Engineer: The target is an elongation factor Tu-type domain-containing protein from Candidatus Poseidoniales.

Target sequence: MNQIILGFSVEPNSEVKESLNQGDDSVTWIGGDIIYHIIDQFEEWKEKTKEDMDAAARENLVYPGKLLYLENHTFRNKGPAIVGMRVLGGRVHLGQRLMKLDGTPVGQVKSLRSRASEDLKEAKQGEEIAVAVMGPTVGRHIEELDEFYVDIPESHVPRLAKVELTELEKEILEDIVRLHRKDDHFWGRRHVG

Starting minibinder: QPPPFSPRAAYEFQRDLQRKQGLSGPAARERRRRARRARGEDDEDEDLDLEAQDAELERRAQA

Co-folded model of the target and the binder:
């Protein structure tokens, strides 16, 4: 959460100075002797803060994930399909899209629920969940024992190279990238450090 | 050996999801009808299938 402190003809106290010196982007000081300069600096800070918050929201990374559609866990065939899955590796988050291991799009995760009937925003490796998926029909598009990847936006791939992933997460990411590169040889390489 | 999801838990999940997202009732039926018409379809088999699935899940949850 971003905070701003405005000072007119004063200086920050030592607690404010210490926060600023720590390089903490959550606290900003604007001060000066001329009110119009403070107003201009505040408006500039507002604009930059909005741009930074928008960029941070766009950088909410989609991590790799692989799921298994469990036998005897078909509860609704469509509209949405509700089925039981196990996260074989990585993670899955509410709102993400799934694809088959061959890259065929399946649909969007609309809801996740634990075995304890708790709504979840995310499930991780080893967890078994009830998943509501909008788009597919059981018996037509998906079947028991099908496996799925979490589909990753292309722009997230370079940033995922900079975060710590487990060995299994790295393998899943490589498989996902390989699938997309069947159609675009440079998929996921743009802006790679 | 992982415990299976019970029919009762599955029914509650489906019921809660439908209520939260407005996926059942007359308004939801009308939205699906409009979507079918936009695709050039005009039968009600989709609604009947969904209603039958919901009824079956409810029946299993009561057993």
């Amino acid at each position: 959460m971003n905070q701003i402190i405005l000072g007119f003809s004063v200086e920050p106290n030592s607690e404010v100075k210490e926060s600023l010196n720590q390089g903490d982007d959550s606290v900003t000081w604007i001060g000066g002797d001329i009110i119009y300069h403070i107003i201009d600096q505040f408006e500039e800070w507002k604009e930059k803060t909005k741009e930074d918050m928008d960029a941070a929201a766009r950088e909410n990374l989609v991590y790799p994930g692989k799921l298994l559609y469990l036998e005897n866990h078909t509860f609704r065939n469509k509209g949405p399909a509700i089925v039981g899955m196990r996260v074989l590796g990585g993670r899955v988050h509410l709102g993400q899209r799934l694809m088959k291991l061959d890259g065929t799009p399946v649909g969007q995760v609309k809801s996740l629920r634990s075995r304890a009937s708790e709504d979840l925003k995310e499930a991780k490796q080893g967890e078994e969940i009830a998943v509501a998926v909008m788009g597919p029909t059981v018996g037509r598009h998906i079947e028991e024992l099908d496996e799925f990847y979490v589909d990753i936006p292309e722009s997230h791939v370079p940033r995922l190279a900079k975060v710590e992933l487990t060995e299994l997460e790295k393998e899943i990411l490589e498989d996902i990238v390989r699938l997309h590169r069947k159609d675009d040889h440079f998929w996921g390489r743009r802006h790679v450090g | 050996q992982p415990p299976p999801f019970s029919p009762r838990a599955a029914y509650e999940f489906q019921r809660d999801l439908q209520r939260k997202q407005g996926l059942s009732g007359p308004a939801a039926r009308e939205r699906r009808r409009r979507a079918r018409r936009a695709r050039g379809e005009d039968d009600e088999d989709e609604d009947l299938d969904l209603e039958a699935q919901d009824a079956e899940l409810e029946r299993r949850a009561q057993a």

Analyst: All structures and outcomes here are computed predictions, not measurements, and real binding may differ.

Engineer: The first round makes the binder substitutions F13Y, Q18Y and Q53N. What happens?

Analyst: The starting design has no reliable placement on the target, so the old residues have no assignable contacts. The variant underperforms it in silico and is dropped. It cannot be placed either, leaving the result unexplained.

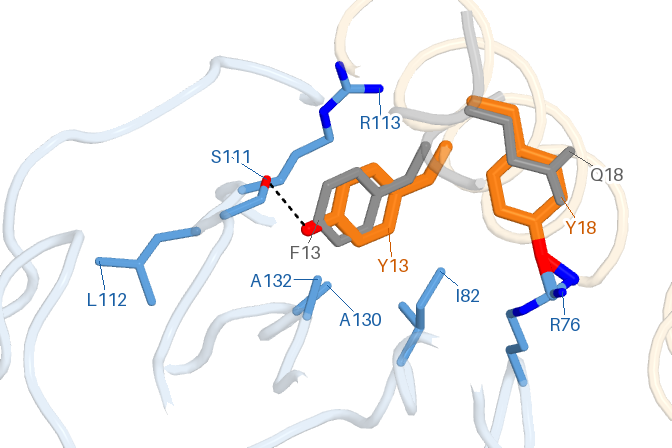
F13Y and Q18Y near target Arg76, Ile82 and Arg113, with old side chains gray, new ones orange and target residues blue. These views use one predicted model apiece and draw its polar contacts as dashes; the discussion ignores those that don't recur across predictions.

Engineer: What about P4Y with F13D, again with no known contacts to start from?

Analyst: The calculation disfavors the pair, so the start remains the baseline. The binder's position is still too uncertain to suggest why.

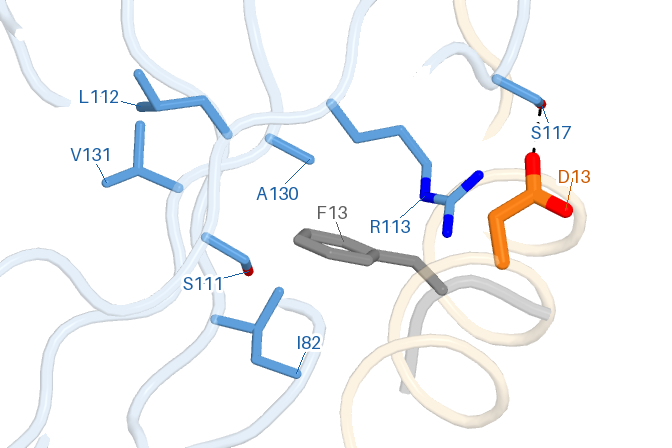
F13D with target Ile82, Leu112, Arg113 and Ala130.

Engineer: And Q14W, at a glutamine in the first helix with no defined partner?

Analyst: Predicted affinity rises, and this becomes the baseline. The binder now has a credible placement, with Trp14 against target Arg76, Pro80 and Ile82. The broad indole ring probably anchors it by covering nonpolar surface, including the arginine's carbon chain.

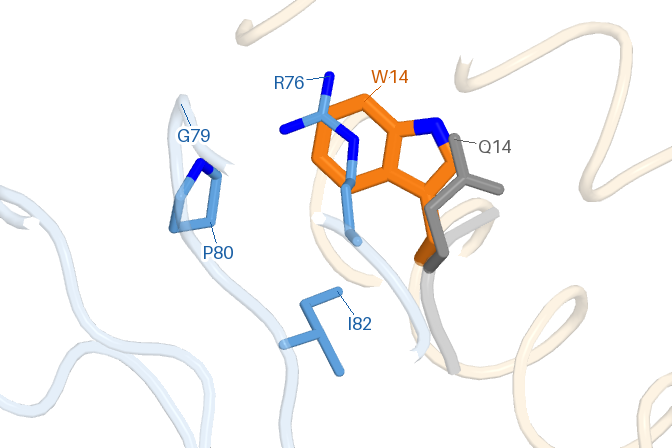
Q14W with target Arg76, Pro80 and Ile82.

Engineer: Binder Phe5, in a loop, lies against target Phe75, Ser114, Arg115, Ile129 and Ala130. What does F5Y do?

Analyst: Predicted binding is about the same, and Phe5 stays. Tyrosine adds a hydrogen bond to the target's Ser114 backbone but loses Ile129, so the polar gain may simply offset lost packing.

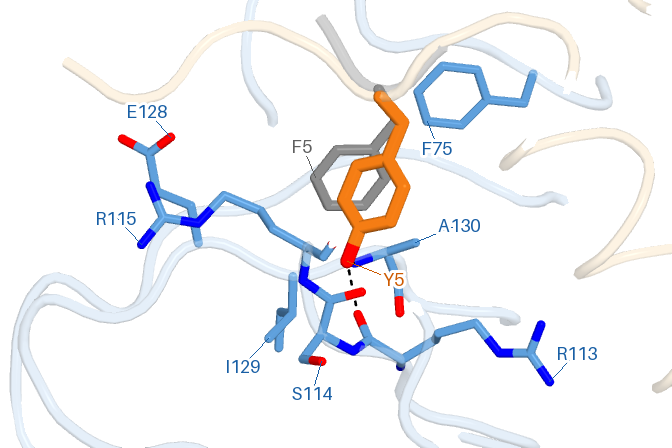
F5Y among target Phe75, Ser114, Arg115 and Ile129.

Engineer: Next come F5L, L17V and Q53R. Phe5 has those same partners, binder Leu17 meets target Ser111, and Gln53, in the binder's third helix, rests on target Arg76 and Asn77 while hydrogen bonding to the backbone of Asn77 and Lys78.

Analyst: The modelled interface deteriorates sharply, and none is kept. The binder no longer has a dependable position. Losing the aromatic ring or the glutamine's hydrogen bonds could be responsible, but this round cannot separate the substitutions.

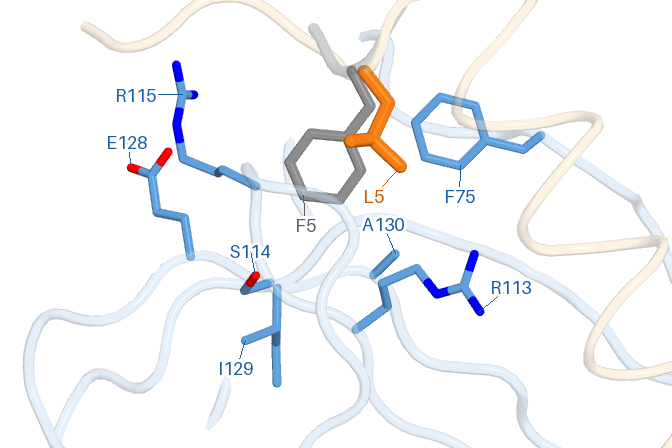
F5L among target Phe75, Arg115, Ile129 and Ala130.

Engineer: How does P4V fare? That loop proline touches only target His73.

Analyst: It outperforms the baseline in silico and is carried forward. Val4 keeps the His73 contact, adds a hydrogen bond to it through its own backbone, and reaches target Arg115 and Glu128. Unlike proline, valine has a backbone NH and no constraining ring, which may help the loop settle against the target.

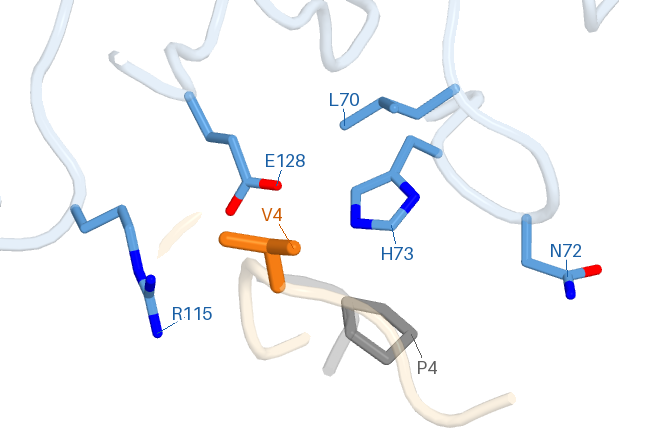
P4V with target His73, Arg115 and Glu128.

Engineer: In this baseline, binder Gln53 contacts target Arg76 and Asn77 and hydrogen bonds to the Asn77 backbone. What about Q53Y?

Analyst: Predicted affinity falls steeply, so glutamine stays. The variant cannot be placed with confidence. A bulky ring probably cannot reproduce the amide's fit against the target backbone.

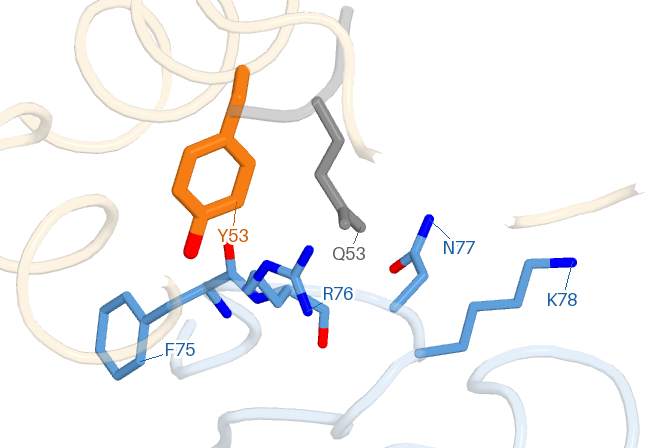
Q53Y laid onto the earlier design's pose, near target Arg76, Asn77 and Lys78.

Engineer: And Q53L, replacing the same glutamine with the same partners?

Analyst: It is strongly disfavored by the calculation and discarded. Again no reliable arrangement emerges. Leucine is close to glutamine in size but its side chain cannot hydrogen bond, which suggests that the amide matters beyond filling space.

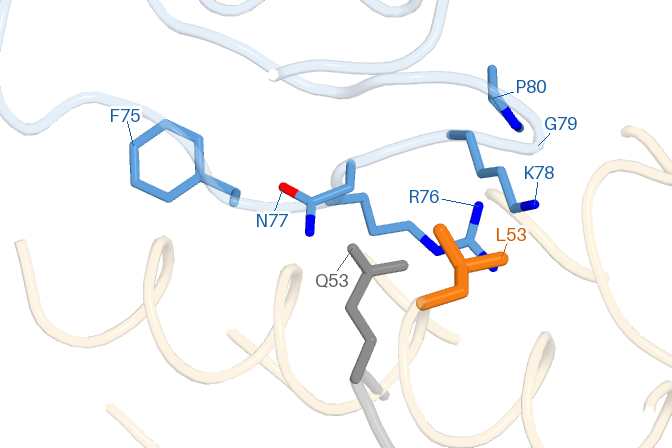
Q53L overlaid on the earlier design's pose, beside target Arg76, Asn77 and Lys78.

Engineer: W14Q restores the original residue where binder Trp14 covers target Arg76, Pro80 and Ile82. What follows?

Analyst: The reversal is predicted to weaken binding greatly, and Trp14 remains. Glutamine touches only Ile82. This supports the idea that a large ring is needed to span the patch, even with Val4 in the binder.

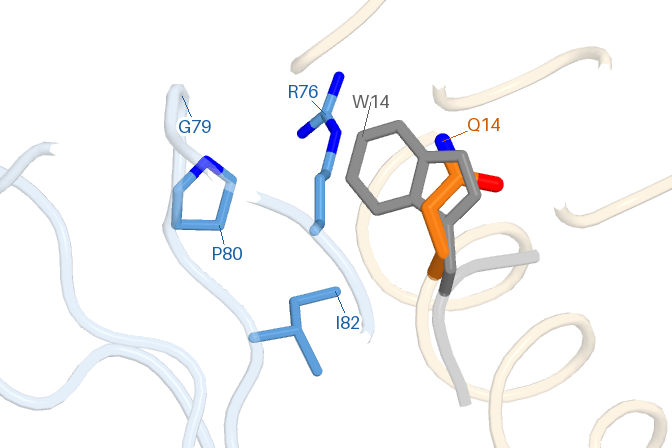
W14Q with target Arg76, Pro80 and Ile82.

Engineer: Now P7V and L17V, both in the first helix. Pro7 has no consistent partner, and Leu17 leans on target Ser111.

Analyst: The modelled interface improves, and both join the baseline. Val7 just grazes target Phe75, while Val17 brushes target Pro80, Ser111 and Ala132. Elsewhere, binder Val4 gains target Leu70, binder Phe13 gains target Leu112, and the binder's Phe5 backbone hydrogen bonds to target His73. The benefit may come from neighbors seating better, though neither substitution can be credited alone.

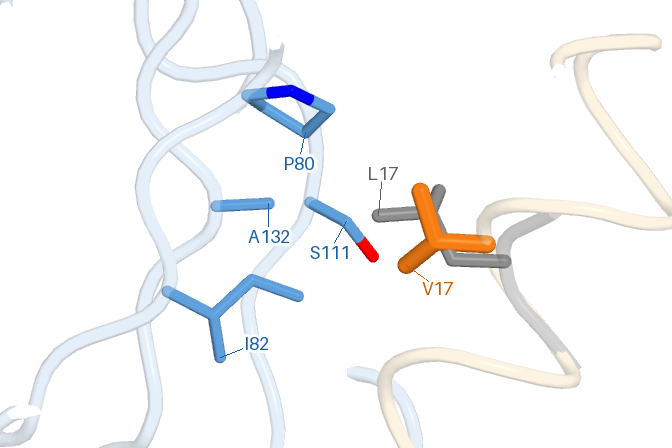
L17V with target Pro80, Ser111 and Ala132.

Engineer: What of F13W with W14E? Phe13 sits among target Ile82, Ser111 to Arg113 and Ala130 to Ala132, and Trp14 still covers target Arg76, Pro80 and Ile82.

Analyst: This variant underperforms in silico by a wide margin and is set aside. It has no trustworthy placement. Tryptophan may be too large for the phenylalanine's site, and glutamate probably suits the Pro80 and Ile82 surface poorly despite the nearby arginine. Either or both could be to blame.

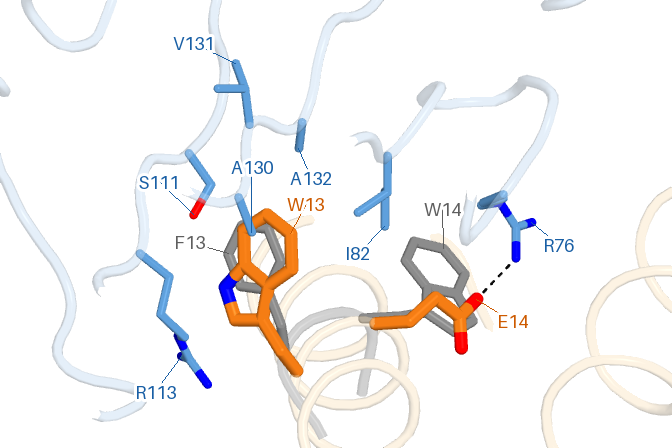
F13W and W14E with target Arg76, Ile82, Arg113 and Ala132.

Engineer: The next round combines Y11L, Q21Y and D49E. Tyr11 makes no lasting contact, Gln21 hydrogen bonds to the backbone of target Lys110, and Asp49 only skims target Lys78.

Analyst: Together they are predicted to strengthen binding, and all are kept. Leu11 also lacks a steady partner. Tyr21 retains the hydrogen bond and adds packing against Lys110, while Glu49 forms a salt bridge with Lys78, plausibly through its longer reach. Binder Val4 loses target Leu70, and binder Lys20 loses both a salt bridge with target Asp119 and a repulsive approach to target Arg113. The new lysine contacts may explain the gain, but the shares are unknown.

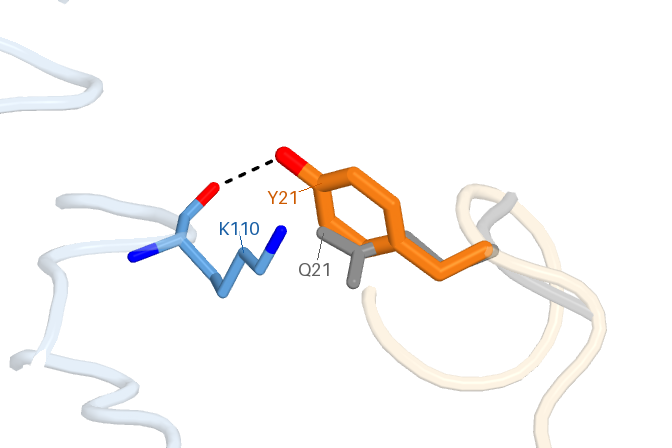
Q21Y beside target Lys110.

Engineer: How about S6I, K20S and R60Q? Ser6 lightly touches target Phe75, Lys20 grazes target Leu94, Lys110 and Ser111, and Arg60 hydrogen bonds to the target's Thr74 backbone.

Analyst: Predicted affinity falls a long way, and the baseline stands. The binder's position becomes uncertain. Losing the arginine's hydrogen bond or crowding the loop with isoleucine might contribute, but no single cause is isolated.

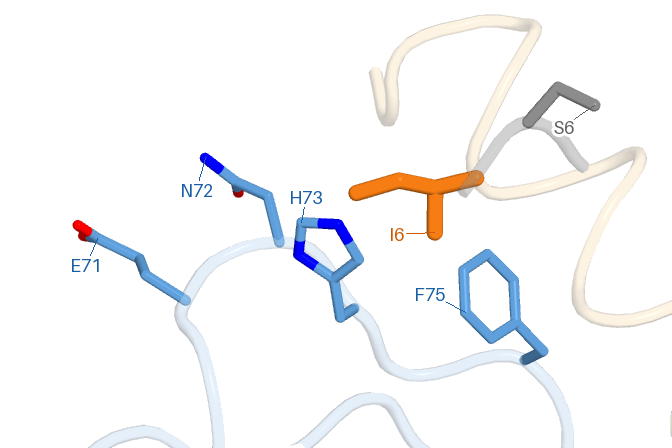
S6I laid onto the earlier design's pose, near target Asn72, His73 and Phe75.

Engineer: Binder Asp16, in the first helix, lies against target Arg113 and forms a salt bridge with it. What does D16S do?

Analyst: The calculation shows little preference, so Asp16 stays. Serine hydrogen bonds to Arg113 instead, suggesting that a neutral polar partner can serve about as well as a charged one here.

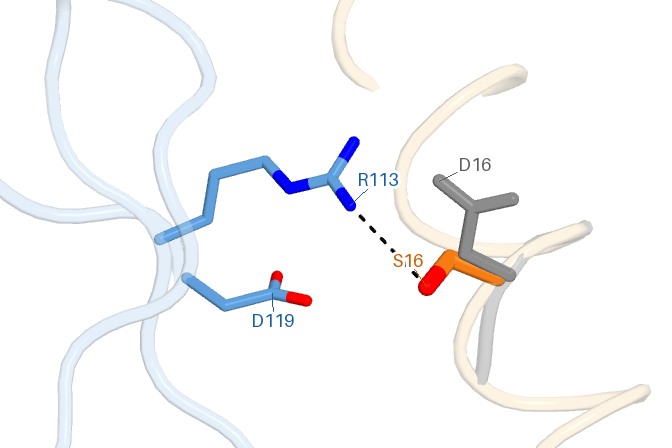
D16S with target Arg113 and Asp119.

Engineer: And L57S, where the third helix's leucine rests on target Phe75?

Analyst: The modelled interface deteriorates severely, and Leu57 is retained. Serine makes no stable contact, and binder Phe5 loses both its packing and its backbone hydrogen bond with target His73. Leucine's nonpolar cover over Phe75 seems to support the binder's loop as well.

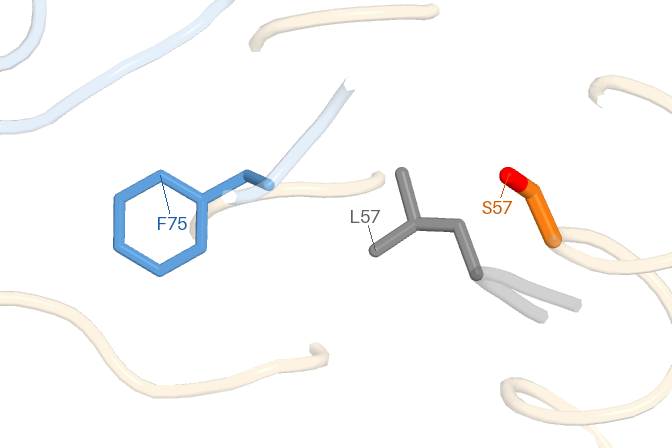
L57S beside target Phe75.

Engineer: What about V4L with S6W? Val4 contacts target His73, Arg115 and Glu128, with its backbone bonded to His73, and Ser6 grazes target Phe75.

Analyst: The pair is heavily disfavored by the calculation and is not adopted. Trp6 reaches target Arg115, but Leu4 has no persistent contact, and binder Phe5 loses target Phe75 and His73, hydrogen bond included. One or both larger side chains probably push the loop out of position.

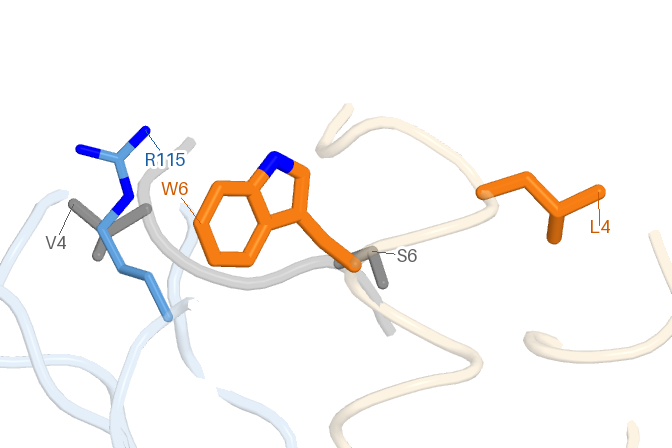
V4L and S6W near target Arg115, with the old binder laid onto the new pose.

Engineer: Which design is best overall?

Analyst: The one carrying P4V, P7V, Y11L, Q14W, L17V, Q21Y and D49E. It far outperforms the start in silico, and its interface is predicted with confidence.

Its sequence is: QPPVFSVRAALEFWRDVQRKYGLSGPAARERRRRARRARGEDDEDEDLELEAQDAELERRAQA

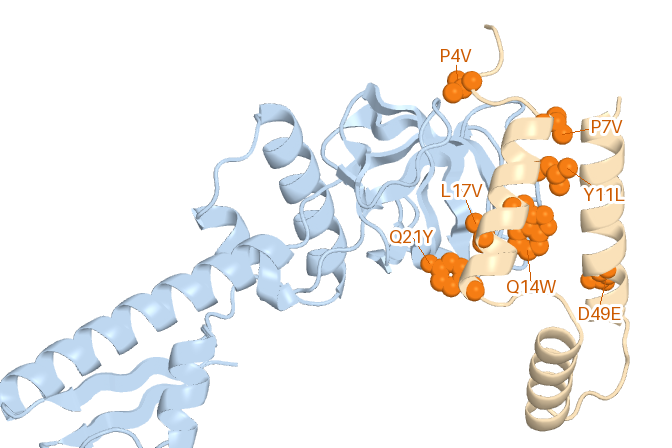
The whole final complex, with the target pale blue, the binder pale orange and side chains that differ from the start as orange spheres.

Engineer: So what does this target want from a binder?

Analyst: The predictions favor an aromatic core. The clearest case is tryptophan at binder position 14, over target Arg76, Pro80 and Ile82. Beside it, Phe13 lies on the target's strands, although it is never changed alone. Position 5 takes phenylalanine or tyrosine against target Phe75 and Arg115, and valine suits position 4, with both backbones hydrogen bonding to target His73.

In the third helix, they favor glutamine at 53 for the target backbone at Asn77 and Lys78, and nonpolar leucine at 57 for target Phe75. Binder Glu49, Asp54 and Asp16 pair with target Lys78, Arg76 and Arg113 respectively, though serine also serves at 16. Binder Tyr21 and Arg60 bond to the target backbone at Lys110 and Thr74, but their individual value is untested, as is that of Glu49 and Asp54.

The predictions argue against glutamine at 14, tyrosine or leucine at 53, and serine at 57. From combined substitutions only, they also caution against replacing Phe13 or adding bulk at positions 4 and 6.